# Edits to a minibinder against a UTRA domain-containing protein

The target was a UTRA domain-containing protein from Halalkalibacter kiskunsagensis.

Target sequence: MVIKSSEKTLNVVYATTYEANLFQCDIGTPLYSIETTAFDQTQQPIHRSRSLFLANKVTFTLKSEKK

Starting binder sequence: SNSITLEEVEAIEEIAPNLIKALLAGPDGKLRRVRAKVLYVSDDLIMYQEIEYTVPAPKVGRIIAKIVDPNGGTYIIEIEQ

The structures and binding outcomes here are all predictions, with no experimental measurements behind them.

## Mutant 1: E50Y

What E50Y did to predicted binding was weaken it. Glu50, on the binder's third strand, had paired its backbone with target Arg50 and formed a salt bridge to the same residue. With tyrosine there, the binder could not be placed reliably on the target. An aromatic ring was probably a poor substitute for the negative charge, and the starting design remained the incumbent.

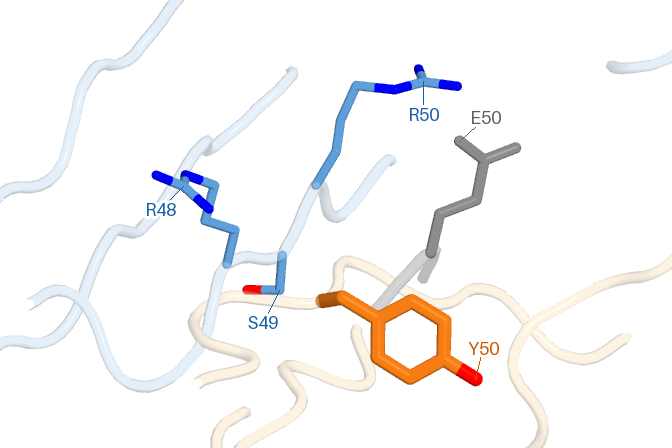
E50Y laid onto the earlier pose, with the old side chain gray, the new one orange, and target Arg48, Ser49 and Arg50 blue. These views use one predicted model apiece and draw its polar contacts as dashes; some don't hold up in repeat predictions, and the text doesn't count them.

## Mutant 2: I4L

Applied to this binder, I4L was predicted to benefit binding, and it became the incumbent. Ile4, on the binder's first strand, had made backbone hydrogen bonds with target Lys57 and Thr59. Leu4 paired instead with target Thr59 and Thr61 and packed against Val58 and Phe60, while binder Asn2 took over the old pairing.

In effect, the strand slid by two residues. Binder Leu6 lost target Phe60 and binder Val9 lost target Phe53, but the longer pairing and well-seated leucine apparently outweighed this.

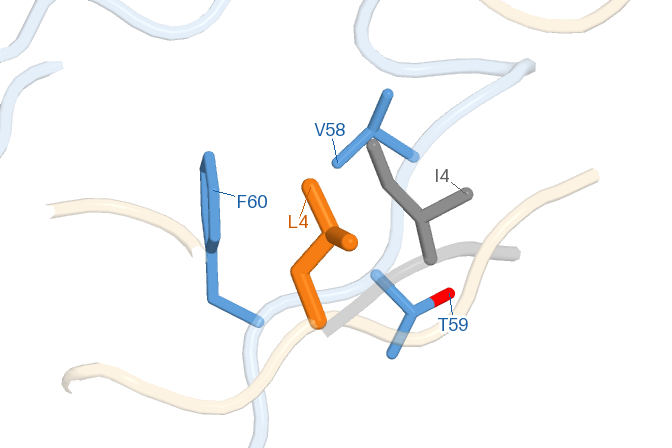
I4L, with the old binder laid onto the new pose, beside target Val58, Thr59 and Phe60.

## Mutant 3: E52D

Against the incumbent, E52D likely won on predicted binding, and it was carried forward. Either acid at this third-strand position paired its backbone with target Arg48, so the contacts did not explain the gain. Aspartate may have held the charge near that arginine with less side-chain freedom.

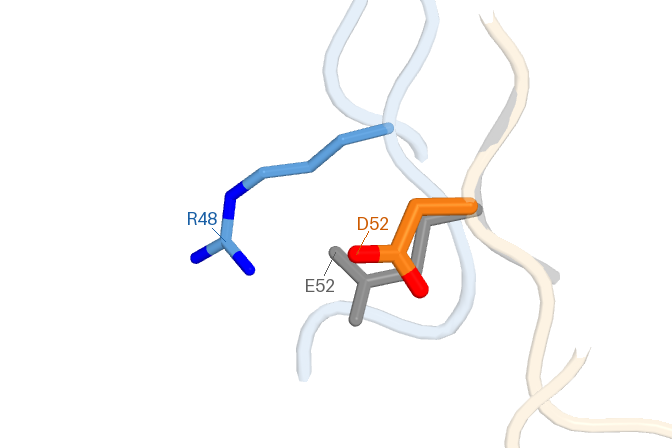
E52D beside target Arg48.

## Mutant 4: P17V

The P17V mutant was one to drop, with far worse modelled binding. Pro17, in the binder's first helix, had made no lasting target contact, whereas valine reached target His47. Binder Ile51 also gained His47, and binder Leu4 and Val9 gained target Phe53. However, target Ser51 lost its packing with binder Glu13 and its hydrogen bond with binder Gln49, which may have mattered more than the added packing.

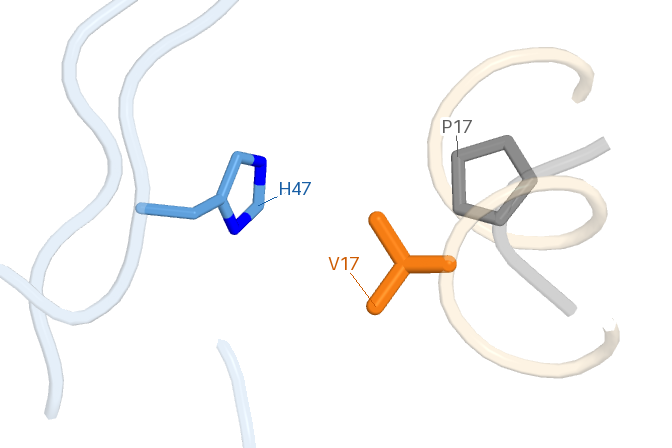
P17V beside target His47.

## Mutant 5: E50G

The computed effect of E50G was to weaken binding severely. Glycine removed the binder side chain that had bridged to target Arg50, and no dependable complex emerged. Glycine can still make backbone hydrogen bonds, but its flexibility may have loosened the strand on top of the lost charge.

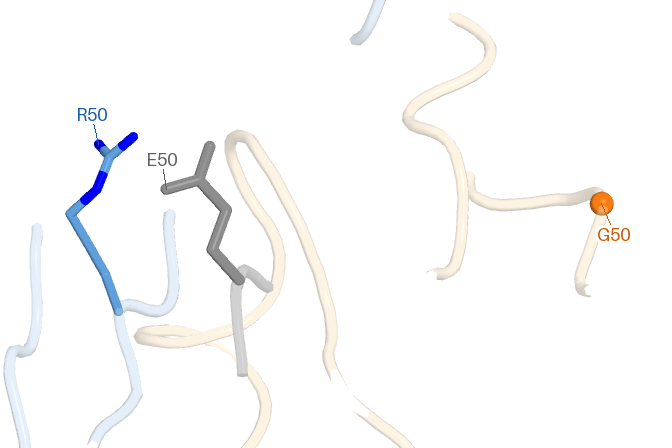
E50G laid onto the earlier pose, beside target Arg50.

## Mutant 6: E13Q+T54E

E13Q+T54E was predicted to be highly detrimental to binding. Glu13, in the binder's first helix, had formed a salt bridge with target Lys8; glutamine made this a hydrogen bond while retaining the contacts with target Ser51. Binder position 54, on the third strand, only grazed target Ile46 before and after, and binder Leu4 lost its packing against target Val58. The missing charge pair was a plausible cause, but this mutant alone could not separate the edits.

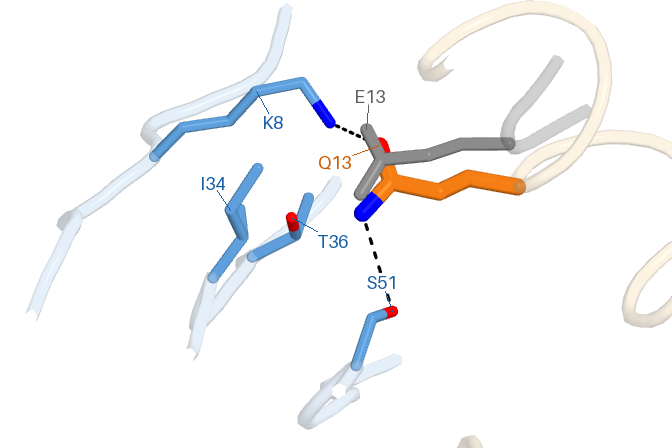
E13Q with target Lys8, Ile34, Thr36 and Ser51.

## Mutant 7: N2F

N2F likely tied with the incumbent on predicted binding and was not retained. In this comparison, Asn2 on the binder's first strand paired with target Thr59, and Phe2 paired with both Lys57 and Thr59. These were backbone contacts and the ring found no packing partner, suggesting that the side chain mattered little here.

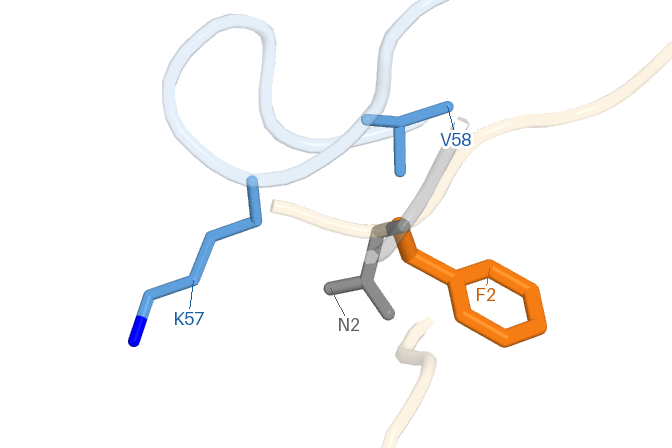
N2F beside target Lys57 and Val58.

## Mutant 8: S3L+I46L

The S3L+I46L mutant was discarded, as it was expected to bind worse. Binder Ser3 had hydrogen-bonded to target Thr61, whereas Leu3 lay against target Lys57 and Thr59. On the binder's third strand, Leu46 kept the contact that isoleucine had made with target Phe23.

The first strand seemed to slip toward its original register. Binder Leu4 regained backbone pairing with target Lys57 and left Val58 and Phe60, binder Asn2 lost target Thr59, and binder Val9 picked up target Phe53 and Val58. That slippage could explain the loss, although neither edit was tested alone.

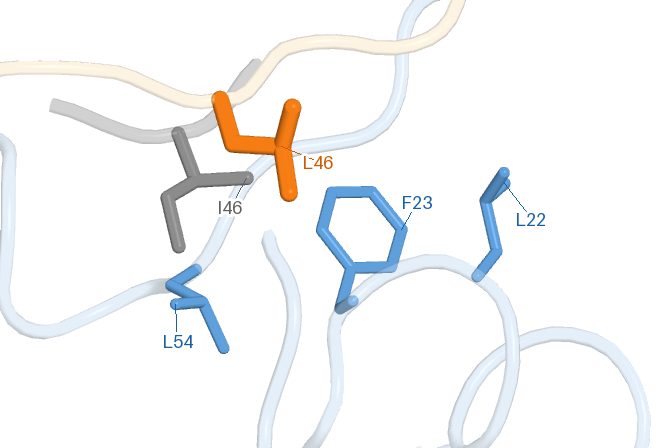
I46L with target Leu22, Phe23 and Leu54.

## Mutant 9: L4Y+Y53M

What L4Y+Y53M did to modelled binding was weaken it greatly. Binder Leu4 had rested against target Val58 and Phe60, and binder Tyr53, on the third strand, against target His47. The mutant had no trustworthy bound arrangement. One site gained a bulky ring as the other lost one, and either change could have been responsible on this evidence.

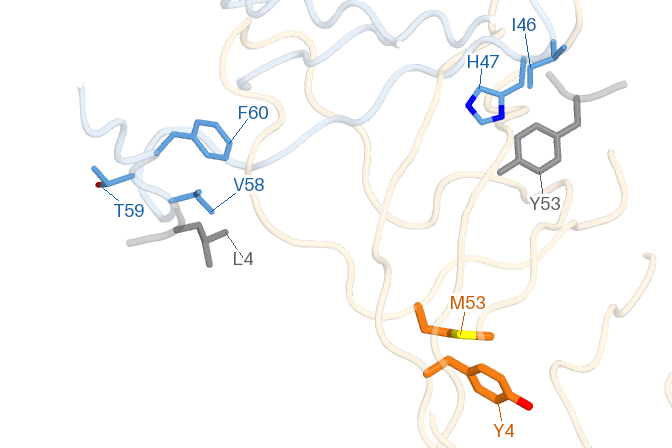
L4Y+Y53M laid onto the earlier pose, with target Ile46, His47, Val58, Thr59 and Phe60.

## Mutant 10: E13K

In this binder, E13K was predicted to be very damaging to binding. Binder Glu13 had engaged both Lys8 and Ser51 of the target, and with lysine the binder's placement became uncertain. The reversal would put a positive charge beside target Lys8, presumably turning attraction into repulsion.

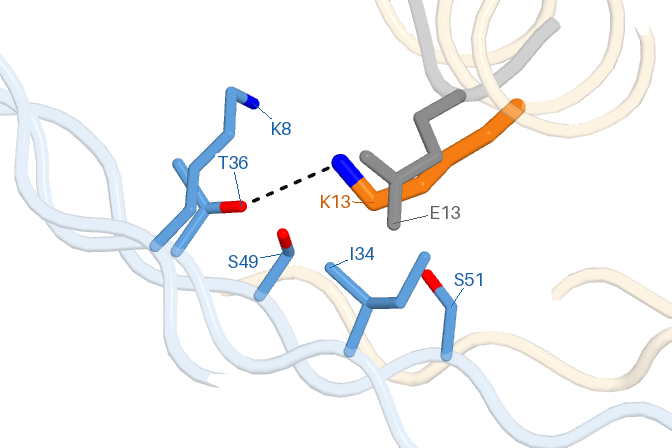
E13K with target Lys8, Ile34, Thr36, Ser49 and Ser51.

## Mutant 11: Y48H

Against the incumbent, Y48H likely lost on computed binding. Tyr48, on the binder's third strand, had packed against target Tyr18, Leu22, Phe23 and Leu52 and hydrogen-bonded to Tyr18. Histidine kept the backbone pairing with Leu52 but packed only against Leu22 and Phe23. The salt bridge from binder Glu50 to target Arg50 also disappeared. The smaller, more polar ring seemed unable to cover this largely hydrophobic patch.

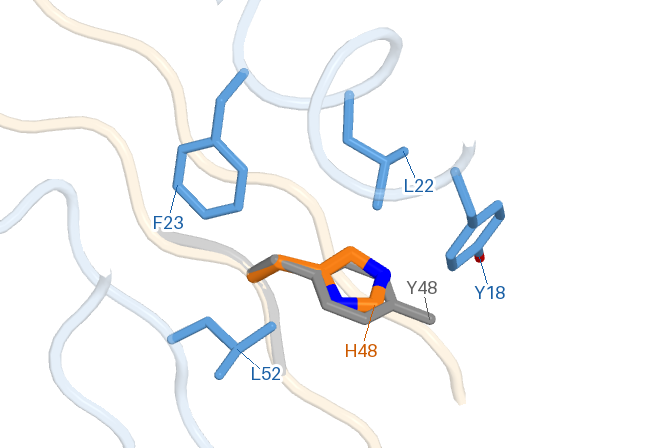
Y48H with target Tyr18, Leu22, Phe23 and Leu52.

## Mutant 12: E50R

The E50R mutant was rejected, with far poorer predicted binding. It put arginine where binder Glu50 had formed a salt bridge with target Arg50, and no convincing complex resulted. Repulsion probably contributed, but since tyrosine and glycine had also fared badly, the simplest shared explanation was loss of the carboxylate.

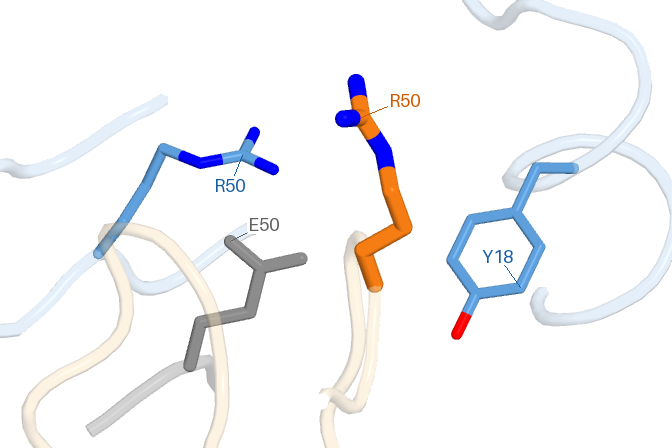
E50R laid onto the earlier pose, beside target Tyr18 and Arg50.

## Mutant 13: E13Q

On its own, E13Q sharply weakened predicted binding. Binder Gln13 still hydrogen-bonded to target Lys8 and Ser51 and still packed against Ser51, leaving the salt bridge as the only loss. Because glutamine closely matches glutamate in shape, this pointed to the charge itself, in agreement with E13K. The edit was also sufficient to account for mutant 6, without clearing T54E.

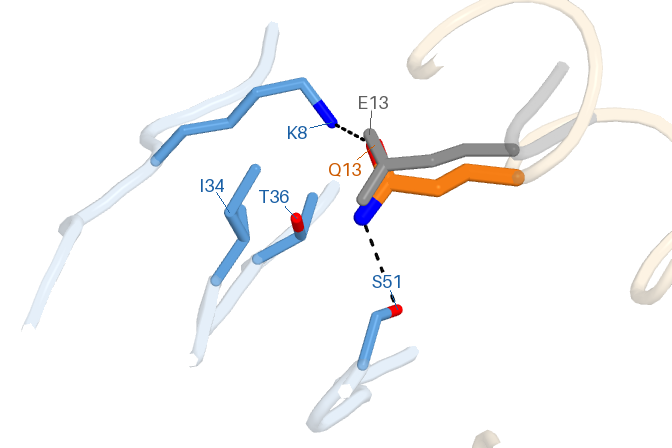
E13Q beside target Lys8, Ile34, Thr36 and Ser51.

## Mutant 14: D52L

Applied to the incumbent, D52L was predicted to be detrimental to binding. Binder Leu52 preserved the backbone pairing that aspartate had made with target Arg48, so the contacts again offered no explanation. Taken with E52D, the result suggested a preference for a short acid near that arginine, although no salt bridge was seen.

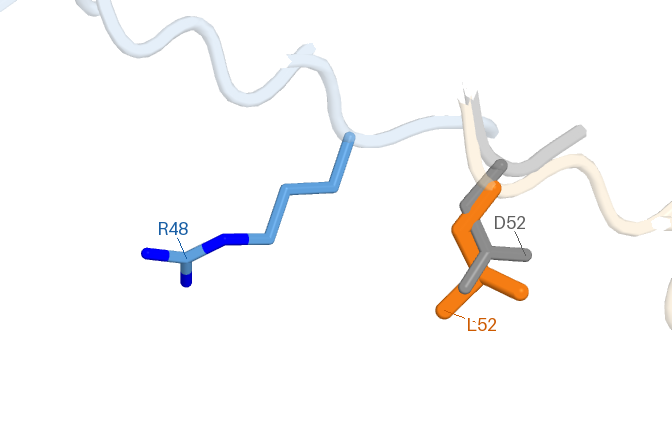
D52L beside target Arg48.

## Mutant 15: L6E+L31F

L6E+L31F likely lost to the incumbent on modelled binding, and by a wide margin. Leu6, in the binder's first helix, had brushed target Thr61 and Leu62; glutamate kept only the faint Thr61 contact. On the binder's second strand, Phe31 packed against target Met1, which leucine had scarcely reached. These small changes did not explain the loss. Either edit might have disturbed the binder's own packing.

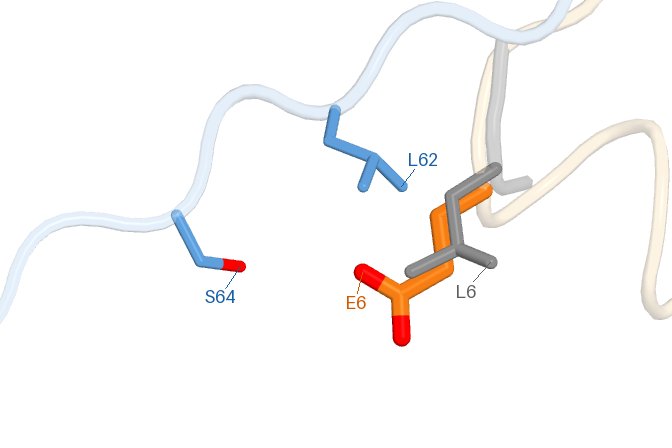
L6E beside target Leu62 and Ser64.

## Mutant 16: L45F+I63R

The L45F+I63R mutant was a keeper, predicted to bind better, and both edits entered the incumbent. Binder position 45, in the loop before the third strand, contacted target Phe53 as either leucine or phenylalanine. Binder position 63, on the fourth strand, had no persistent target contact in either form. Ring-against-ring packing was an attractive explanation, but an indirect effect of the arginine could not be excluded.

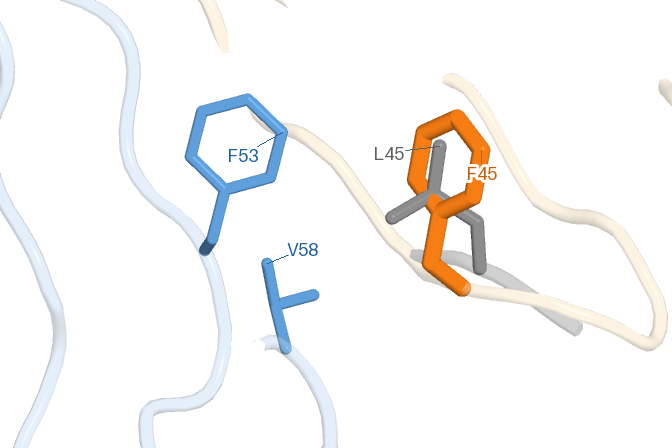
L45F with target Phe53 and Val58.

## Mutant 17: T54E

What T54E did to computed binding was weaken it drastically. In this incumbent, binder Thr54 sat against target Met1. Glutamate held no stable contact with the target, and the binder shifted position. Threonine is compact and well suited to strands, so a longer, charged side chain may have unsettled this end of the interface.

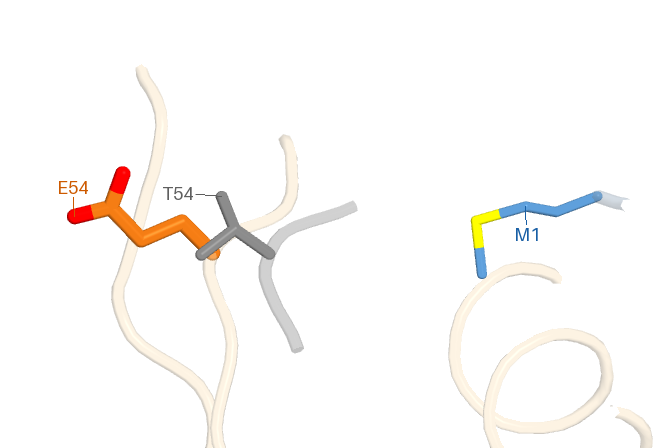
T54E beside target Met1.

## Mutant 18: L4V

L4V was predicted to be strongly detrimental to binding. Binder Leu4 had combined packing against target Val58 and Phe60 with backbone pairing to Thr59 and Thr61, and with valine the binder could not be positioned with confidence. Valine is shorter and, like the original isoleucine, branches close to the backbone. Leucine's reach and more distant branch point probably fitted this site better than either.

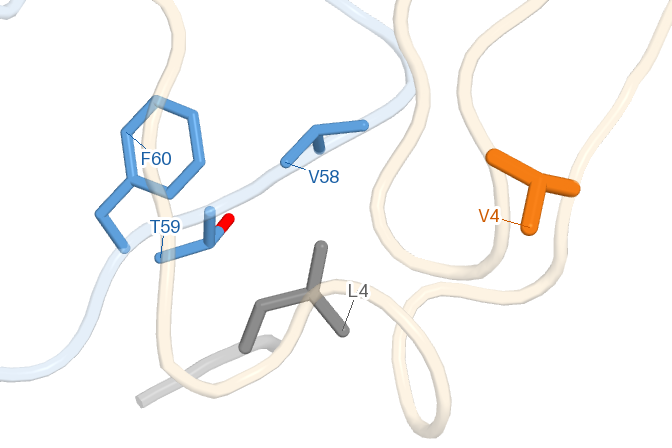
L4V laid onto the earlier pose, with target Val58, Thr59 and Phe60.

## Mutant 19: Y53M

Against the incumbent, Y53M likely won on predicted binding, and it was kept. Binder Met53 packed against target His47 as tyrosine had, so the contacts left the gain unexplained; a flexible side chain may simply have fitted more comfortably. The result made L4Y the probable liability in mutant 9, though that binder had lacked L45F+I63R.

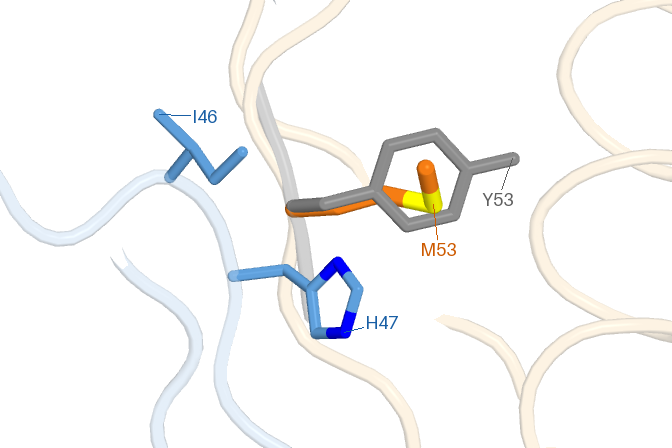
Y53M beside target Ile46 and His47.

## The final design

The best design carried I4L+L45F+E52D+Y53M+I63R. It was predicted to bind far better than the starting binder, with a confidently modelled interface.

Final binder sequence: SNSLTLEEVEAIEEIAPNLIKALLAGPDGKLRRVRAKVLYVSDDFIMYQEIDMTVPAPKVGRRIAKIVDPNGGTYIIEIEQ

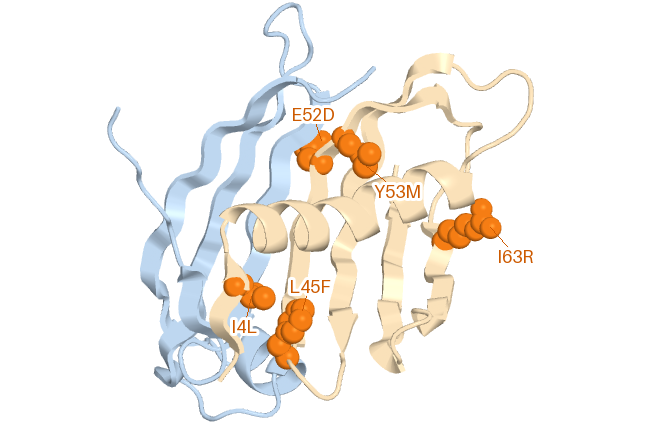
The whole final complex, with the target pale blue, the binder pale orange and the side chains that differ from the start as orange spheres.

## What this target wants from a binder

The predictions favored backbone pairing along two stretches of the target: Arg48 to Leu52 with the binder's third strand, and Lys57 to Thr61 with its first. On the first strand, binder position 4 did best as leucine against target Val58 and Phe60. Isoleucine, valine and probably tyrosine were poorer, whereas position 2 accepted phenylalanine without benefit.

They also favored acids opposite the target's basic residues, above all binder Glu13 at target Lys8 and binder Glu50 at target Arg50. Every neutral or positive replacement tried at those positions was harmful. Near target Arg48, binder Asp52 was preferred to glutamate or leucine.

For packing, the models favored the large ring of binder Tyr48 across target Tyr18, Leu22, Phe23 and Leu52, and a flexible binder Met53 against target His47. Binder Phe45 on target Phe53 was supported only together with binder Arg63.

Other changes to avoid in the binder were valine for Pro17, glutamate for Thr54, and the pairs S3L+I46L and L6E+L31F. Extra hydrophobic contacts did not improve predicted binding when they came with a disturbed strand register or lost contacts around target Ser51.